# Mutating a minibinder against a staphylococcal UPF0302 protein

The target is a UPF0302 domain-containing protein from Staphylococcus.

Target sequence: MFEETLDYAKKSFIEYLLFRYPFKSRISVWILNYLKSDRDFLNHIHFVDQIVPGHPTLEMSISHSSQHAIRYTDNNVTLIDSNAIFNTILQNDCHVDIKIHFPNSKYRDQRLDHLLLYQLLNAHHDKGYLHDVYDIEISQSVKRYLIHYLKSQIDLTLMMNEKQQFQYFSKLLNTIQFKEYE

Starting binder: SMSANQALRIFLEVAKEGDVDESKVIVRFLRAMFPDMSKDPLFDELEEALNKKDMKRAEDIVKKILKKFPGQ

Predicted complex (target, then binder):
């Protein structure tokens, strides 16, 4: 799970998305092909389950979703024009969140849930992403691994005197330990 | 993974459908991913045709680009 780089995991996930799902707009396909082409682009994107207010967010919809086909939001600025969105992504080295809208709002893609979790372990400085942990599905074997890993990371943050990262990992560990698997 | 020729062939289908917005996105993709090829004046002519929504001329220009850069 954690032996590959996060950039490689994101690239592999984008390839999976493009293979597995038809997108409502083909513009989403062009953007995804662009983003997977370079590790620097992959470093600047972050997939989310829940939109984080205040984060620049690119929304992409799978076919038959009731949501907009594609939409970009940064603060109070919203773009729905495909060319304007693509130009914005081309010109920006800033982080952008990616939200995928599936046709059924309760549907969980297992590969996406694994990537969301992997990102949560690497995004320890941004508490806004922690809301994703509540709905992701985690197997018992992954849960056991994560508990050991997080305890190790918490010990490291104490040794390094990293207060914000300690609080982040402690909250993540607590949520995972009490999460139900039914 | 997507070659210039694959993108240009998809462009032809998109241009036949009359989708100006996607056609412009494909040109932006080509300029970003294949900058040496996209410096050719045919790409400036292509953007002009798209700005005027002259999709028949856009299609003809893409066919010229495909002939000029067959191994891209």

All structures and outcomes here come from comparing computer predictions, not from measurements.

## Phenylalanine in place of Ala7, leucine in place of Glu17, valine in place of Arg28, tyrosine in place of Phe29

Q: Do these binder mutations make a stronger or a weaker candidate?

A: Much weaker, the prediction suggests. Leucine cannot keep Glu17's salt bridge to the target's Arg26, nor valine Arg28's hydrogen bond to the target's Asn87. Positions 7 and 29, both against the target's Trp30, also grow. The variant has no reliable modelled placement, so explanations are inferences from the old contacts.

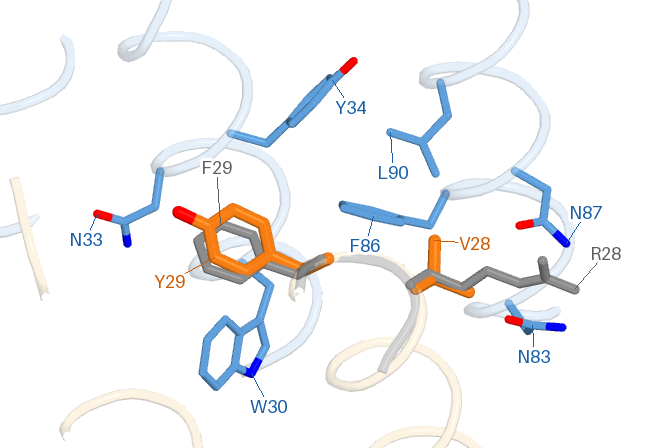
Tyr29 and Val28 overlaid on the earlier pose near target Trp30, Phe86 and Asn87, with old side chains gray, new ones orange and target residues blue. These views use one predicted model apiece and draw its polar contacts as dashes; the text goes by what most predictions agree on, which may be fewer bonds.

## Serine in place of Val14, lysine in place of Glu17 and Glu22, asparagine in place of Arg28

Q: Is this variant a downgrade from the best design so far?

A: Yes, a large predicted downgrade, with no dependable pose. Both glutamates pair with the target's Arg26, and lysines would probably turn that attraction into repulsion.

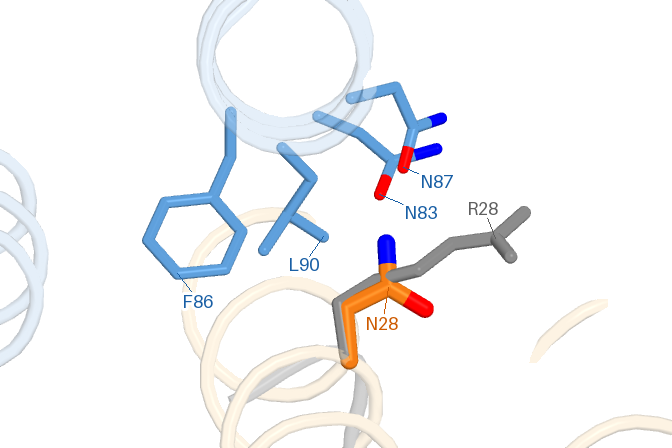
Asn28 overlaid on the earlier pose near target Phe86 and Asn87.

## Glutamine in place of Ile10, tyrosine in place of Glu17, asparagine in place of Asp21, serine in place of Ala32

Q: Gain, loss, or wash?

A: A heavy predicted loss, leaving the binder's position uncertain. Asn21 removes a like charge near the target's Asp81. But Tyr17 gives up a salt bridge, and polar groups replace greasy contacts with the target's Trp30 and Tyr34, which may cost more.

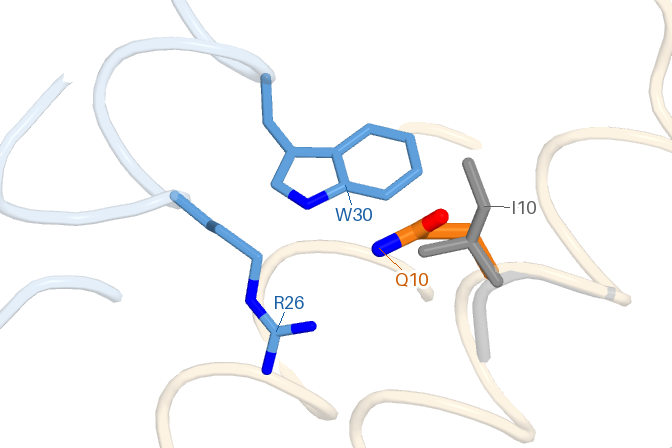
Gln10 overlaid on the earlier pose near target Arg26 and Trp30.

## Methionine in place of Ile10, aspartate in place of Ile26, glutamine in place of Arg28, threonine in place of Met33

Q: For binding, is this an upgrade or a downgrade?

A: A steep predicted downgrade, without a trustworthy complex. Ile26 lies against the target's Trp30, where aspartate could bury a charge. Threonine may be too short to reach the target's Tyr34 and Ser37 as Met33 does.

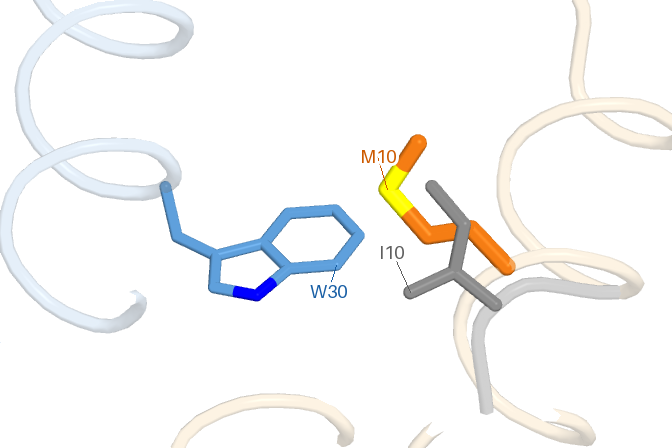
Met10 overlaid on the earlier pose beside target Trp30.

## Leucine in place of Ile10, methionine in place of Lys24, proline in place of Phe29

Q: Is this set affinity-enhancing, affinity-reducing, or neutral?

A: Strongly affinity-reducing in the model, which settles on no placement. Phe29 nestles among the target's Trp30, Asn33, Tyr34 and Phe86. Proline removes that aromatic ring and probably distorts the binder's second helix.

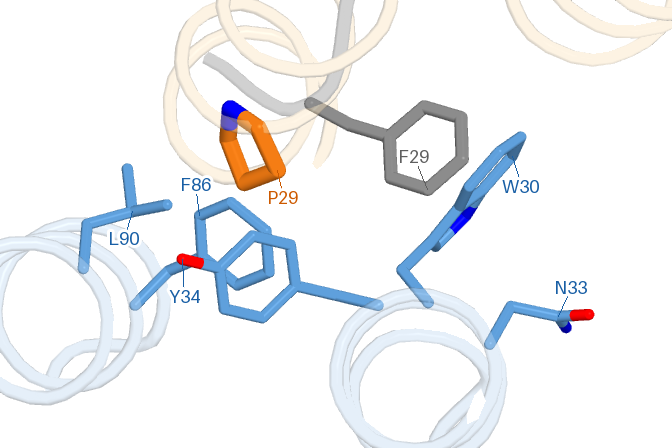
Pro29 overlaid on the earlier pose near target Trp30, Tyr34 and Phe86.

## Glutamine in place of Glu17, arginine in place of Glu22, tryptophan in place of Phe29

Q: Keep, cut, or indifferent?

A: Cut; predicted binding worsens sharply and the pose becomes doubtful. Neither new residue at 17 or 22 can form a salt bridge with the target's Arg26, and tryptophan may crowd the space Phe29 fills.

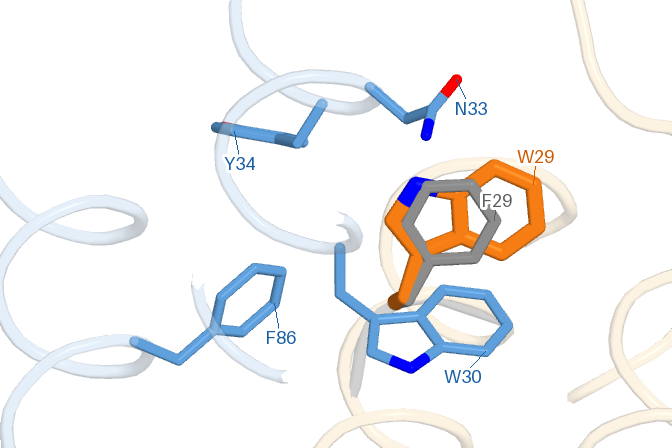
Trp29 overlaid on the earlier pose near target Trp30, Tyr34 and Phe86.

## Phenylalanine in place of Ser1 and Met33, alanine in place of Val14, valine in place of Ala32

Q: Would this variant be a stronger or a weaker candidate?

A: Far weaker, by prediction, with no clear arrangement. Ser1 and Val14 only graze the target. Ala32 and Met33 both meet the target's Tyr34, where bulkier, stiffer side chains may not fit.

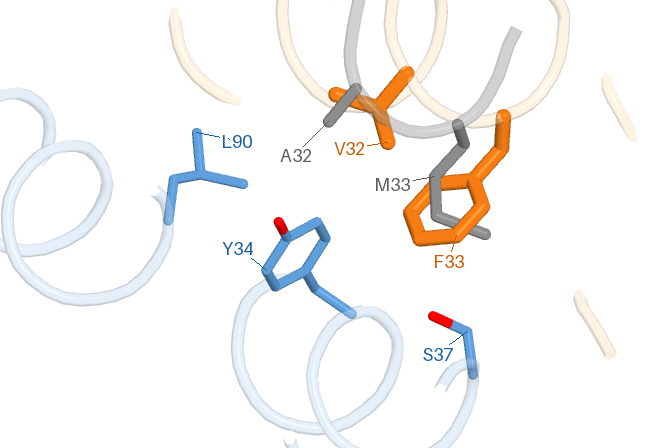
Phe33 and Val32 near target Tyr34, Ser37 and Leu90.

## Arginine in place of Lys24, glutamine in place of Val25, leucine in place of Phe29

Q: Should this count as a downgrade?

A: Yes, a severe one in the model, which cannot place it reliably. Val25 sits among the target's Ile27, Trp30, Ser82 and Phe86, a mostly nonpolar spot that probably suits glutamine poorly. Leucine also offers less surface than Phe29.

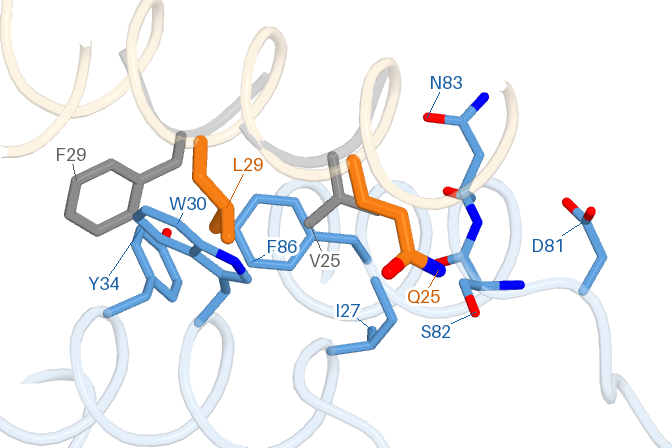
Leu29 and Gln25 overlaid on the earlier pose near target Ile27, Trp30 and Phe86.

## Glutamate in place of Val14, methionine in place of Val25, threonine in place of Arg28, tyrosine in place of Phe29

Q: Is this a gain, a loss, or a wash?

A: A large predicted loss, and the docking is uncertain. Methionine may overfill Val25's niche, while threonine has less reach than Arg28 toward the target's Phe86 and Asn87.

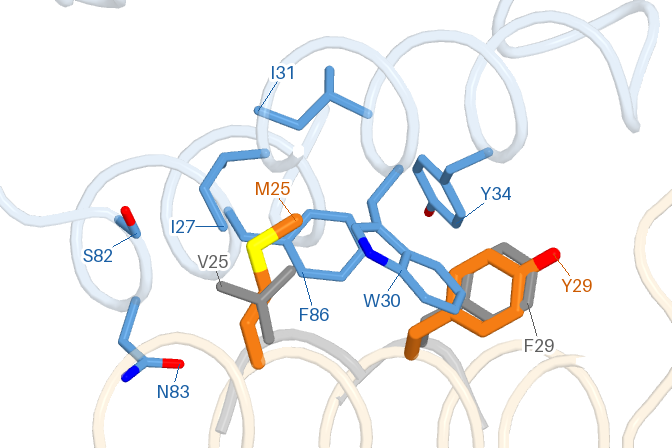
Met25 and Tyr29 near target Ile27, Trp30, Tyr34 and Phe86.

## Valine in place of Ala7, methionine in place of Arg28, tyrosine in place of Phe29

Q: Upgrade or downgrade?

A: A large predicted upgrade, making this the best design so far. Val7 still touches the target's Trp30, and Tyr29 keeps Phe29's partners. Met28 gives up the hydrogen bond to the target's Asn87, stays against Phe86, and adds Asn83 and Leu90. A flexible, nonpolar chain plausibly suits that greasy patch. The binder's unchanged Asp19 also gains a salt bridge to the target's Arg26.

No mutation earns the credit alone. Tyr29 also appears in two much poorer variants, so it is no guarantee of a gain.

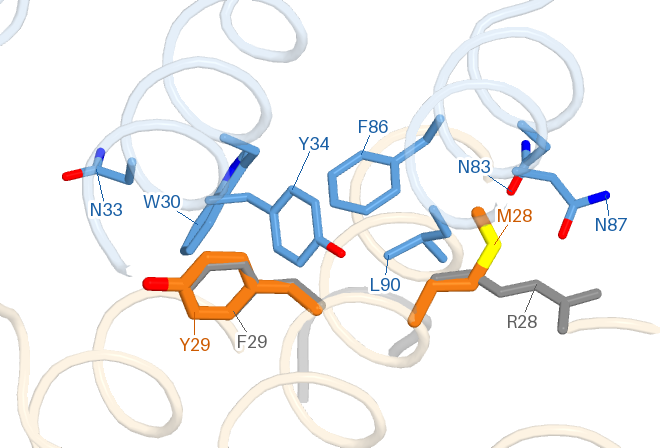
Tyr29 and Met28 near target Trp30, Tyr34, Asn83, Phe86 and Leu90.

## Phenylalanine in place of Met2, alanine in place of Met28, lysine in place of Tyr29, serine in place of Ala32

Q: How would you categorise the effect on affinity?

A: Sharply reducing, in a prediction with no firm pose. Alanine likely loses Met28's reach to the target's Leu90, and lysine brings charge among the aromatic rings around Tyr29. Phenylalanine also stiffens position 2, which touches the target's Trp30 and Asn33.

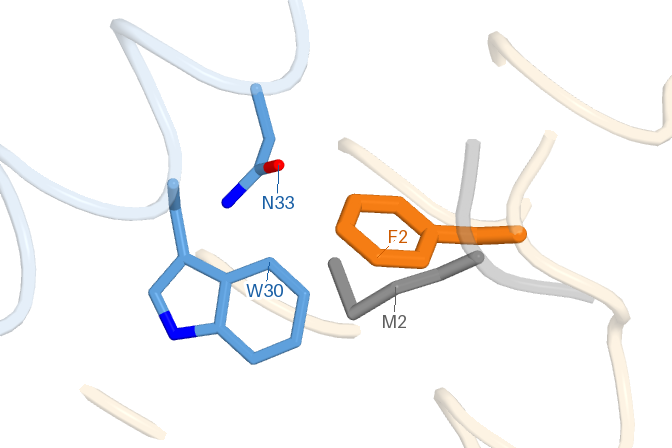
Phe2 overlaid on the earlier pose near target Trp30 and Asn33.

## Valine in place of Ile10, asparagine in place of Glu17 and Asp21, phenylalanine in place of Glu22

Q: What is the call: keep, cut, or indifferent?

A: Cut; modelled binding falls steeply and the placement is unclear. Both salt-bridging glutamates go. Phenylalanine also cannot supply Glu22's hydrogen bond to the target's Trp30.

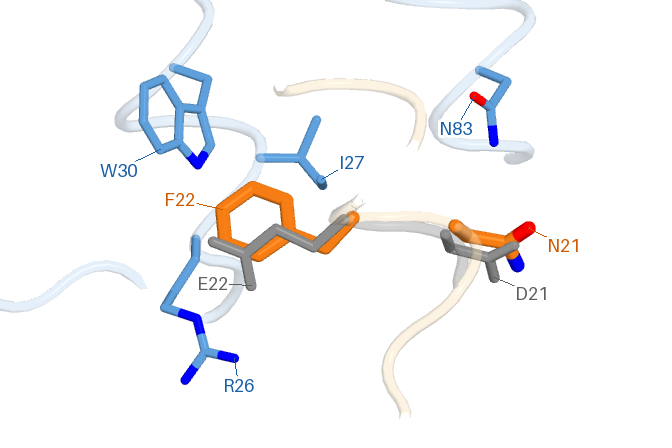
Phe22 and Asn21 overlaid on the earlier pose near target Arg26, Trp30 and Asn83.

## Threonine in place of Val14, glutamate in place of Asp21, isoleucine in place of Glu22, valine in place of Tyr29

Q: Stronger candidate or weaker?

A: Much weaker, the model suggests, with no convincing complex. Positions 14 and 21 make only glancing contact. The likelier costs are Glu22's polar bonds and Tyr29's ring, both against the target's Trp30.

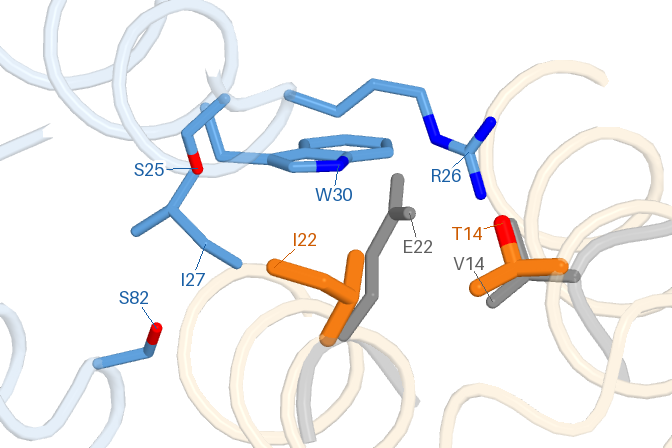
Ile22 and Thr14 overlaid on the earlier pose near target Arg26, Ile27 and Trp30.

## Asparagine in place of Asp21, aspartate in place of Glu22, isoleucine in place of Lys24, leucine in place of Ile26

Q: Is this a step down from the best design so far?

A: Yes, a long predicted step down, with an unreliable pose. Aspartate keeps Glu22's charge but may be too short to engage both Arg26 and Trp30 on the target. Changing Lys24, against the target's Asn83, or Ile26, against its Trp30, could matter too.

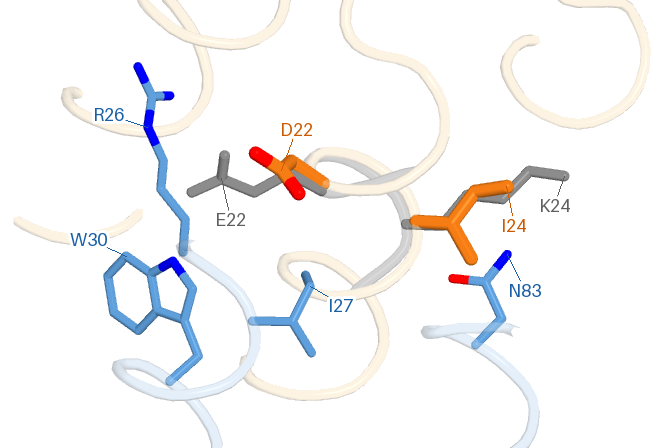
Asp22 and Ile24 near target Arg26, Trp30 and Asn83.

## Aspartate in place of Glu17, isoleucine in place of Glu22 and Ala32, serine in place of Lys24

Q: Quick check: gain, loss, or wash?

A: A major predicted loss, with the docking unresolved. Shortening one acid and removing another probably loosens the hold on the target's Arg26, while isoleucine may crowd its Tyr34.

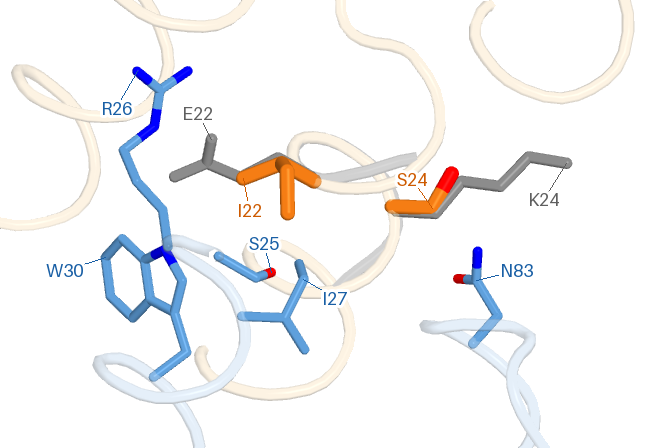
Ile22 and Ser24 overlaid on the earlier pose near target Arg26, Trp30 and Asn83.

## Alanine in place of Val7, glutamine in place of Met28, phenylalanine in place of Tyr29

Q: Is this variant an upgrade or a downgrade?

A: A large predicted downgrade, lacking a credible pose. It amounts to the starting design with Gln28. Glutamine may offer neither methionine's greasy fit against the target's Phe86 and Leu90 nor arginine's reach to its Asn87, though the two reversions share in this comparison.

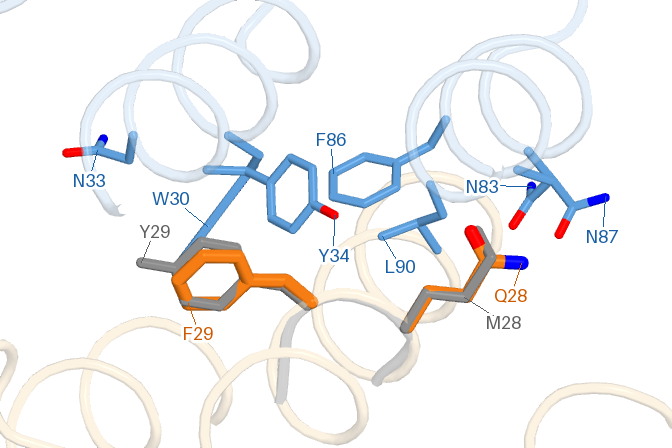
Phe29 and Gln28 overlaid on the earlier pose near target Trp30, Phe86 and Leu90.

## Phenylalanine in place of Glu17, glutamate in place of Met28, arginine in place of Ala32

Q: Does this enhance affinity, reduce it, or neither?

A: It greatly reduces predicted affinity and leaves the pose in doubt. Phe17 forfeits a salt bridge, Glu28 brings charge to the target's Phe86 and Leu90, and Arg32 may be too large beside its Tyr34.

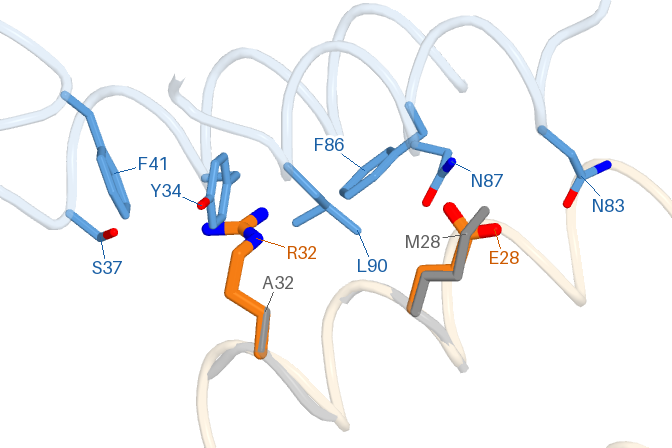
Glu28 and Arg32 overlaid on the earlier pose near target Tyr34, Phe86 and Leu90.

## Glutamate in place of Gln6, methionine in place of Phe11, phenylalanine in place of Pro70, aspartate in place of Gln72

Q: Keep these, cut them, or neither?

A: Keep; predicted binding improves. Positions 6 and 11 lie in the binder's first helix, and 70 and 72 at its far end. None touches the target steadily before or after, so contacts do not explain the gain.

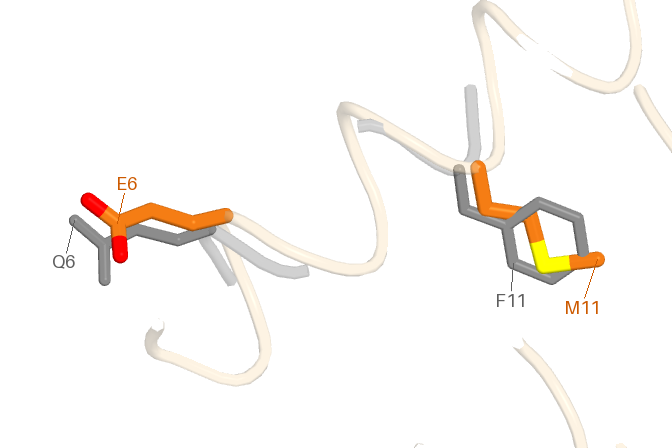
Glu6 and Met11, with no target residue close enough to be drawn.

## What the target wants from a binder

The best design overall carries Glu6, Val7, Met11, Met28, Tyr29, Phe70 and Asp72. It has a confidently modelled interface and is predicted to bind far better than the start.

Final binder: SMSANEVLRIMLEVAKEGDVDESKVIVMYLRAMFPDMSKDPLFDELEEALNKKDMKRAEDIVKKILKKFFGD

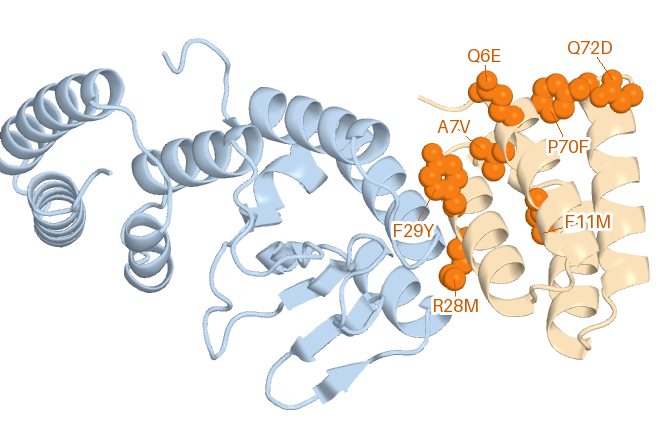
The final complex, with the target pale blue, the binder pale orange and side chains that differ from the start as orange spheres.

Every variant combines mutations, so individual preferences are inferred. The predictions favor surrounding the target's Trp30 with the binder's nonpolar Met2, Val7, Ile10, Val25 and Ile26. They favor an aromatic ring at 29, tyrosine in the best design, among the target's Trp30, Tyr34 and Phe86. Methionine at 28 suits the target's Phe86 and Leu90, while small Ala32 and flexible Met33 meet its Tyr34.

They also favor acids around the target's Arg26: Glu17, Asp19 and Glu22, the last also hydrogen-bonding to its Trp30. They disfavor combinations that remove, reverse or shorten those glutamates, put polar groups into the nonpolar contacts, add bulk at 25 or 32, or introduce proline into the second helix.